# Designing a minibinder for a Synechococcus biotin/lipoyl-containing protein

The target is a biotin/lipoyl-containing protein from an unclassified Synechococcus.

Target sequence: MATFEIFMPALSSTMTEGKIVEWLKQPGDRVERGESVLVVESDKADMDVESFEAGFLGAVLLPAGGTAPVGETIGLVVQTQAEVLELQAKGPTSAPPATPAPIATPTPAPVATPAPVSSNRVVASPRARKLAQQLGVKLEGLMGSGPHGRLVAADVEKAAG

Starting binder: SLREMAEMFMAEMREEAEKSMRKMRAAKSVKEKRRIKREFMKTAGDYFAMETANYSDGEQQEFARLIKAGMMRIQLAMNEILLPAILAAQ

This is the structural model for those sequences.
């Protein structure tokens, strides 16, 4: 499972760095999508920072009171409690983006391509897919009016009637 | 390619963000503006999970890297709506 990074956000267009007022979560805590995980201070105000990713807070790389430039990694979200324990035992690194090229597994992956699951690769927004399921409309055979031919919710509503 | 998928994802996220920002600007309290931002972030996370459900770990990380700048710009735009409201409420 991929480890996701929490970045120092910009609170205004002139902000180049921020200070962490407090973390609202501790390592090991469950994090839901859209949930506030920390409070950041700019020169004028404090603001909550919401997580984009769900999982567990795996590491706090910049503790409360610390300052970092906008875009710097300040925490890690992992997918399991076991990964949290691994990070705590090993001493989490500042998530350097110095990742090598993706490692190809030595196992041949005869179905590593997405081709076998064509229905999951219909070019449609997630909203359009959900609406089609609710209305009983098949996405296959619809002509998309969205960017790059993407099906949008309006296309699905028209097909339904 | 992952780059094309990331561009399509960001186009959808910008459209959703614009809807949310219109609601945020219309909302009368800081509490409601924050609620709308949290709802957008949840929606964006749901979209990411749906798009990447069959991605390998490497593909997921690369996709996240490709969308990082765009998502940060959206969050900045939302924070620029919130900041004046927070200051006015002090």

All structures and outcomes here are computed predictions, untested by experiment.

## 1. Met50→Trp

The starting binder is our first template, the best design so far and the one each swap is judged against. Its Met50, in helix 2, has no lasting contact with the target. What does a large aromatic ring do there?

Result: Predicted binding is essentially unchanged, and the template stays. Trp50 reaches the target's Ser125, Gly146, Pro147, Arg150, Leu151 and Val152, but touching this extra surface brings no evident gain.

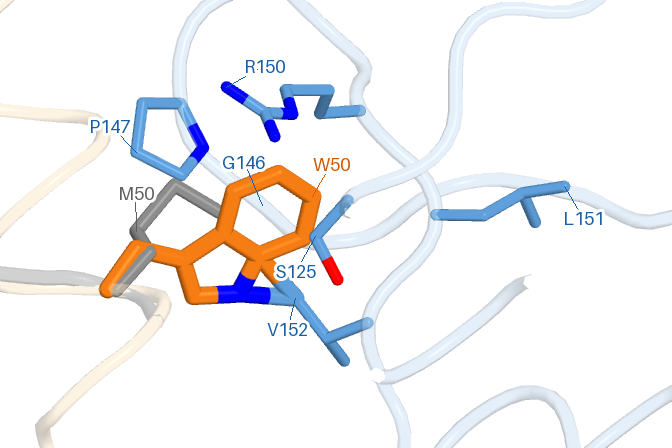
Met50→Trp, with the old side chain in gray, the new one in orange, and target residues, including Pro147, Arg150 and Leu151, in blue. In every panel, a dashed line is a polar contact in that particular model; some don't hold up in repeat predictions, and the text doesn't count them.

## 2. Gln61→Glu

The binder's Gln61, in helix 3, rests against target Ala2 and hydrogen-bonds to the backbone of target Thr3. What happens when its amide becomes a carboxylate?

Result: Predicted affinity is higher, and this design becomes the template. Glu61 keeps the same contacts. A charged oxygen may accept the backbone hydrogen bond more strongly, and the target's positive amino terminus is nearby.

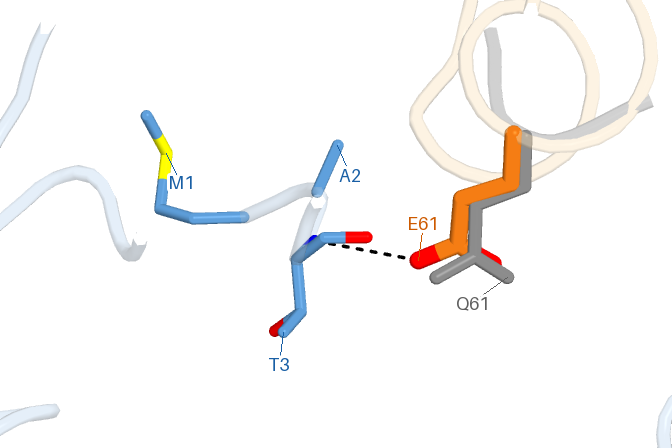
Gln61→Glu beside target Met1, Ala2 and Thr3.

## 3. Lys42→Val + Lys68→Tyr + Met71→Arg

In helix 2, binder Lys42 lies against target Arg33. In helix 3, Lys68 touches target Phe7 and hydrogen-bonds to the backbone of target Gly71, while Met71 meets target Phe52. How does the binder respond to replacing all three?

Result: Predicted binding is sharply reduced, so the swaps are dropped. The model finds no reliable arrangement for the complex. Putting a charge against Phe52 or losing the lysine's hydrogen bond could be responsible, but the effects cannot be separated.

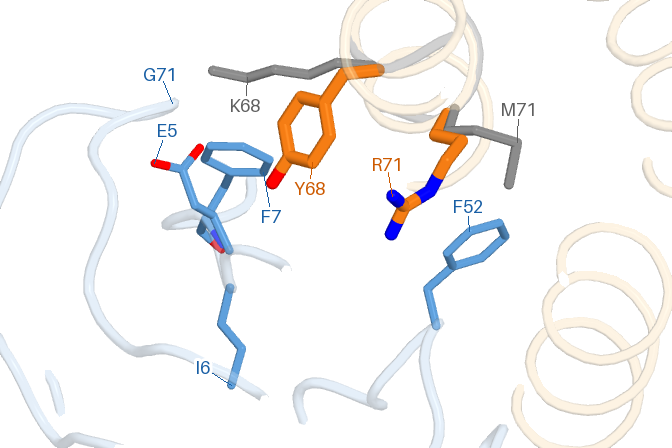
Lys68→Tyr and Met71→Arg, overlaid on the template's pose, with target Phe7, Phe52 and Gly71.

## 4. Met50→Glu

Binder Met50 still sits in helix 2 without a regular partner on the target. Does a negative charge there make a difference?

Result: Predicted affinity is about the same, and Met50 is kept. The binder settles somewhat differently, but Glu50 finds no stable partner either. With tryptophan and glutamate both neutral, this position seems to matter little.

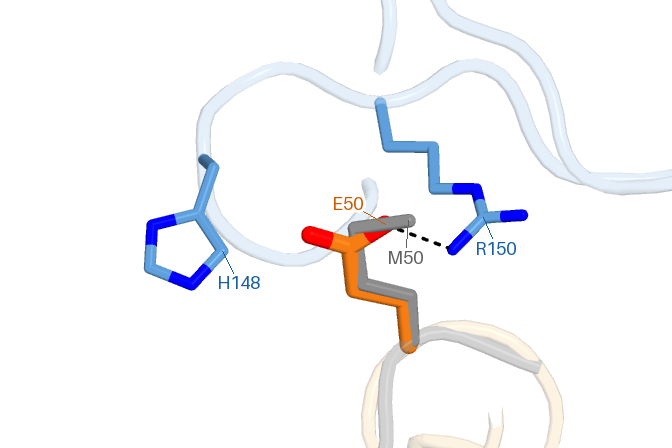
Met50→Glu, with target His148 and Arg150.

## 5. Asp57→Ser + Glu61→Leu + Asn79→Pro

These helix 3 residues hydrogen-bond to the target's backbone: Asp57 at Met1, Glu61 at Thr3 and Asn79 at Ala10. Asp57 also touches target Met1 and Ala2, Glu61 touches Ala2, and Asn79 touches Leu11 and Met47. What follows from swapping them together?

Result: The design is predicted to bind far more weakly and is set aside. No dependable pose emerges. Leucine and proline side chains cannot hydrogen-bond, serine has little reach, and proline tends to break helices, so any of the swaps may contribute.

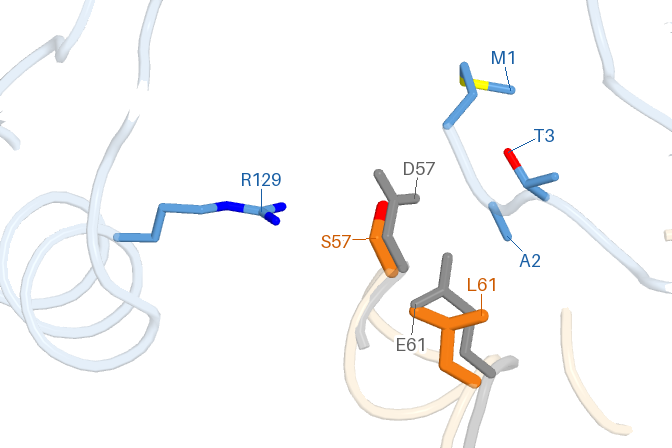
Asp57→Ser and Glu61→Leu, overlaid on the template's pose, with target Met1, Ala2, Thr3 and Arg129.

## 6. Met8→Phe

Binder Met8 belongs to helix 1 and does not consistently touch the target. What would phenylalanine do in its place?

Result: Predicted binding is unchanged, and the template stands. Phe8 meets target Ser125 and Arg150. Binder Met5 also reaches Arg150, while binder Glu12 touches target Arg127 and Glu15 forms a salt bridge with it. As with Trp50, contacts with this part of the target appear to add little.

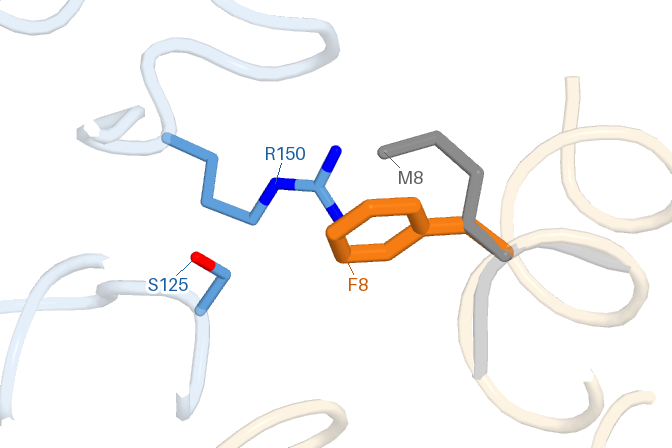
Met8→Phe next to target Ser125 and Arg150.

## 7. Lys37→Arg + Gly45→Pro + Glu80→Ile

In helix 2, binder Lys37 forms a salt bridge with target Glu50, and Gly45 just grazes target Arg33 and Phe52. In helix 3, Glu80 hydrogen-bonds to both the side chain and backbone of target Ser13. Where does this combination lead?

Result: Predicted affinity is much lower, and nothing is carried forward. The binder can no longer be placed with any certainty. Arginine preserves the charge, but proline may distort helix 2 and isoleucine cannot make glutamate's hydrogen bonds. No single swap can be blamed.

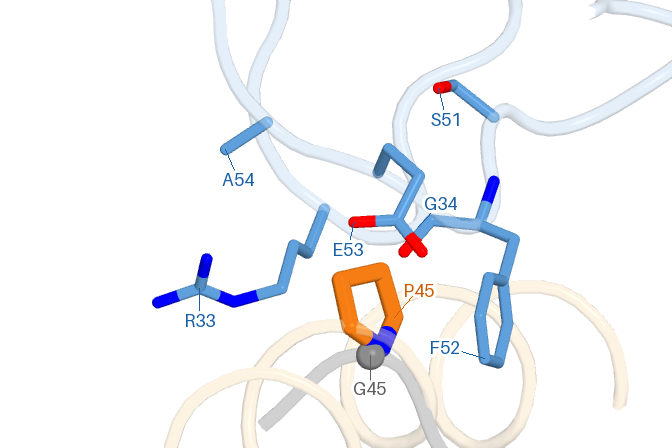
Gly45→Pro, overlaid on the template's pose, with target Arg33, Gly34 and Phe52.

## 8. Tyr47→Asn

Binder Tyr47, in helix 2, touches target Pro126 in the starting design but has no persistent contact in the current template. How does a small polar residue compare?

Result: The design is predicted to bind about as tightly, and Tyr47 stays. The binder repositions, and Asn47 also stays clear of the target. The ring seems dispensable for the interface.

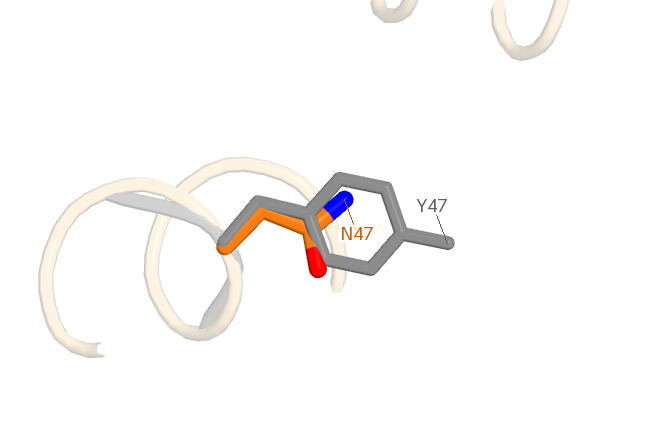
Tyr47→Asn, with no target residue close enough to draw.

## 9. Asp46→Trp

Binder Asp46, in helix 2, forms a salt bridge with target Arg33. Tryptophan can stack against arginine, so how does that trade work out?

Result: Predicted binding is reduced, and the swap is discarded. Trp46 does lie against Arg33, but the salt bridge is gone and the binder moves. Its Glu61 loses target Ala2 and Thr3, and its Ala64 loses contact with target Phe4. The charge pair probably helps hold the whole binder in register.

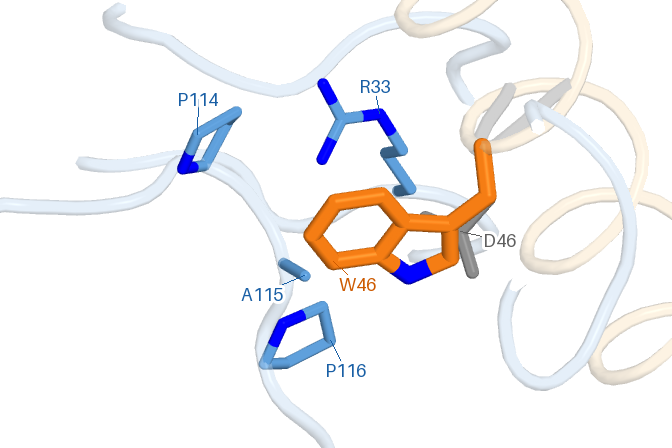
Asp46→Trp, with target Arg33, Pro114, Ala115 and Pro116.

## 10. Arg3→Pro + Glu12→Ala + Ile36→Leu

Binder Arg3 and Glu12 lie in helix 1 and Ile36 in helix 2, and none keeps in contact with the target. What comes of changing them at once?

Result: Predicted affinity is higher, and all three swaps enter the template. The new residues do not engage the target either, though binder Lys68 now also nestles against target Gly71. Alanine and leucine favor helices, and proline is tolerated in a helix's first turn, so a steadier fold is plausible. Which swap matters is unknown.

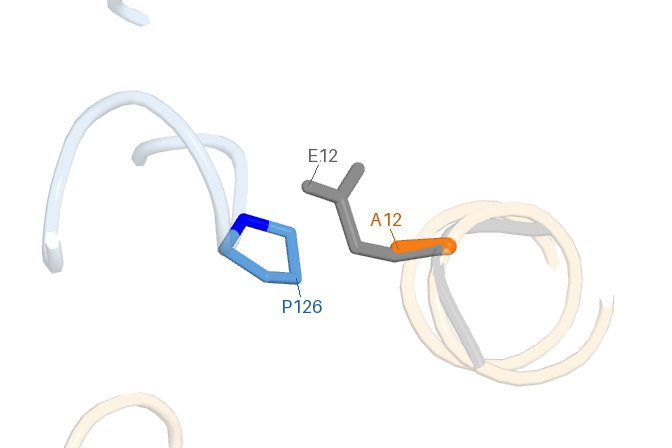
Glu12→Ala, with target Pro126.

## 11. Asp57→Met

Binder Asp57, early in helix 3, touches target Met1 and Ala2 and hydrogen-bonds to the Met1 backbone. What does a flexible nonpolar side chain do here?

Result: This design is predicted to bind more weakly, so Asp57 remains. Met57 touches the same residues without the hydrogen bond, and the binder's placement changes. Binder Ala44 and Phe48 gain contact with target Phe52 and Glu53 respectively, while binder Gln60 leaves target Ala2. Nonpolar contact apparently cannot replace the polar anchor.

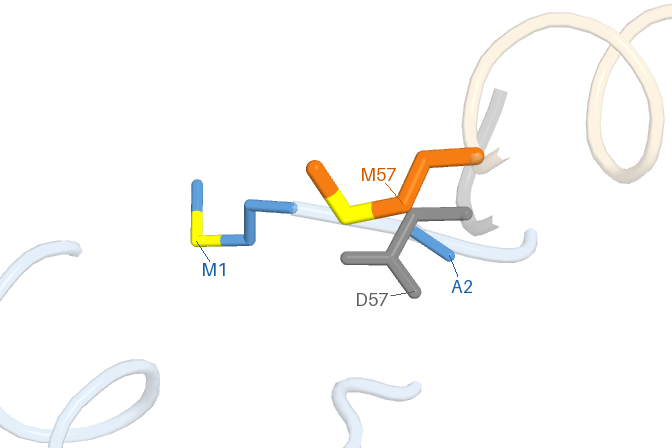
Asp57→Met beside target Met1 and Ala2.

## 12. Glu51→Ser

Binder Glu51, in helix 2, has no regular contact with the target. What is the effect of making it small and neutral?

Result: Predicted binding is improved, and Ser51 joins the template. Serine makes no lasting contact either, so the contacts do not explain the gain. Removing a negative charge might suit a target face that carries several acidic residues.

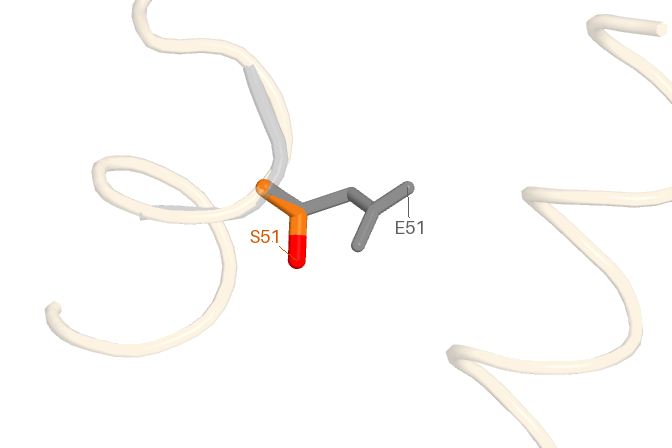
Glu51→Ser, with no target residue within drawing range.

## 13. Glu62→Arg

Binder Glu62 follows Glu61 in helix 3 but holds no contact with the target. Does reversing its charge matter?

Result: Predicted affinity stays level, and the template is retained. Arg62 also lacks a stable partner, which suggests that charge matters little at this position.

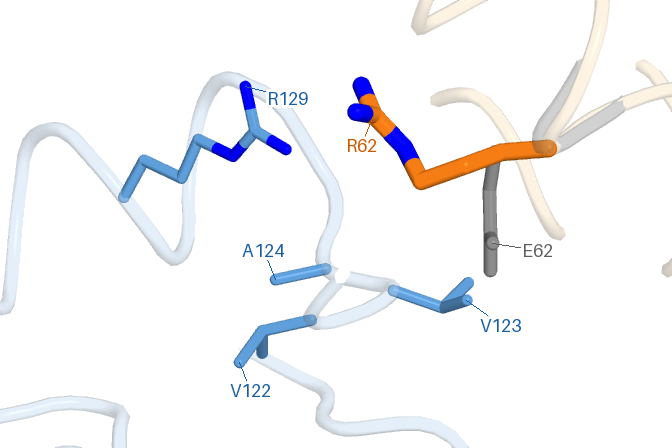
Glu62→Arg, with target Val122, Val123, Ala124 and Arg129.

## 14. Met78→Leu

Binder Met78 sits beside Asn79 in helix 3, without engaging the target itself. What changes with a branched, less flexible side chain?

Result: The design is predicted to bind more tightly and takes over as the template. Leu78 stays off the target, but binder Lys37 gains a hydrogen bond to the backbone of target Asp48, and binder Leu82 now touches target Met47. Leucine may adjust how the helices fit together, presenting those residues better.

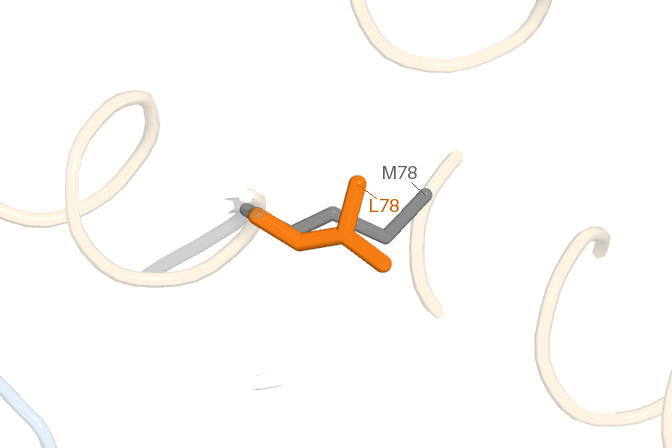
Met78→Leu, with no target residue near enough to show.

## 15. Ala64→Glu

Binder Ala64, in helix 3, sets its methyl group against target Phe4. How does a longer, charged side chain fare?

Result: Predicted affinity is far lower, and Ala64 is kept. Glu64 still touches Phe4, and binder Ala44 gains contact with target Phe52. However, binder Gln60 and Glu61 both lose target Ala2, and the hydrogen bond from Glu61 to target Thr3 disappears. Glutamate is probably too large and polar for this spot and pries its neighbors away.

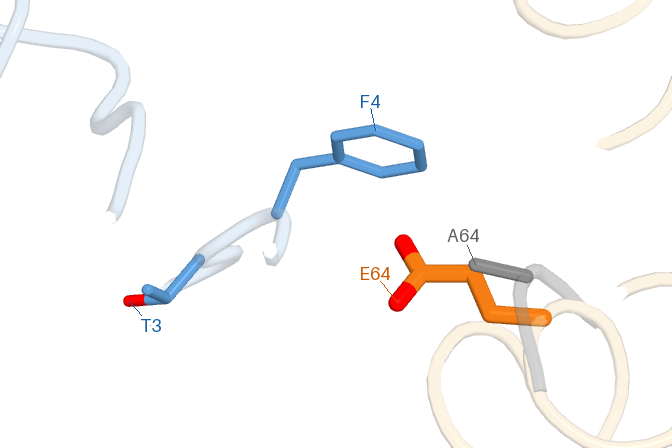
Ala64→Glu, with target Thr3 and Phe4.

## 16. Asp57→Trp

The template's Asp57 still hydrogen-bonds to the backbone of target Met1 and touches target Met1 and Ala2. What does a broad aromatic ring do in its place?

Result: Predicted binding is reduced, and the template is unaltered. Trp57 keeps both contacts but lacks the hydrogen bond, just as Met57 does. That shared loss, along with the lost negative charge near the target's amino terminus, is the likely cause.

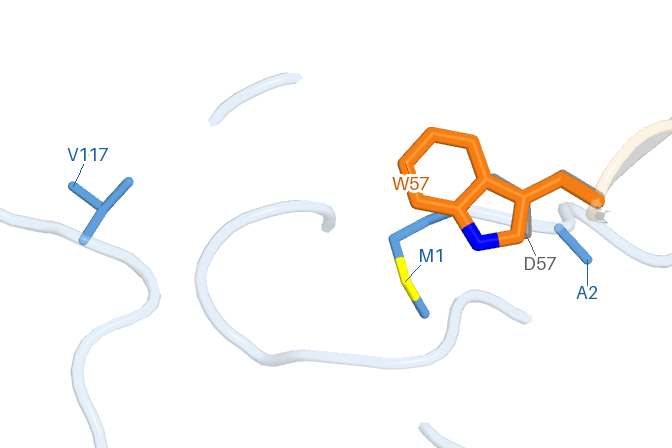
Asp57→Trp, with target Met1, Ala2 and Val117.

## What this target wants from a binder

The best design is design 14, which carries Arg3→Pro + Glu12→Ala + Ile36→Leu + Glu51→Ser + Gln61→Glu + Met78→Leu. Its predicted affinity is far higher than the starting binder's, and its interface is modelled with confidence.

Final binder: SLPEMAEMFMAAMREEAEKSMRKMRAAKSVKEKRRLKREFMKTAGDYFAMSTANYSDGEQEEFARLIKAGMMRIQLALNEILLPAILAAQ

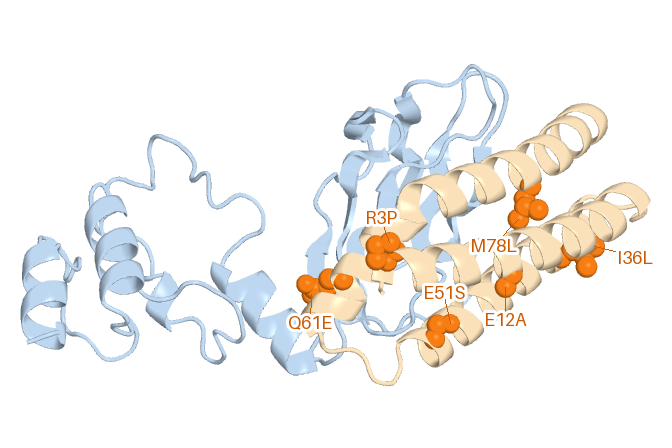
The final complex, with the target in pale blue, the binder in pale orange and the changed side chains as orange spheres.

Binder helices 2 and 3 carry the interface. Single swaps show that the predictions favor acidic side chains at binder positions 57 and 61, hydrogen-bonding to the backbone of target Met1 and Thr3. They also favor Asp46 paired with target Arg33, and a small nonpolar Ala64 against target Phe4.

Other modelled contacts are not tested singly. Binder Met41, Phe48, Ile67 and Met71 surround target Phe52, while binder Leu82, Leu83 and Ile86 cover target Met47. Polar links join binder Lys37 to target Glu50 and Asp48, Lys68 to Gly71, Asn79 to Ala10, and Glu80 to Ser13.

The predictions disfavor trading Asp46 or Asp57 for hydrophobic bulk, or placing glutamate at position 64. Combinations that replace several interface residues fare very poorly, including those that put proline inside a helix. Reaching toward target Ser125 and Arg150 brings no predicted gain. Beyond Glu61, the predictions favor keeping the interface residues and refining those that do not touch the target, as with Ser51 and Leu78.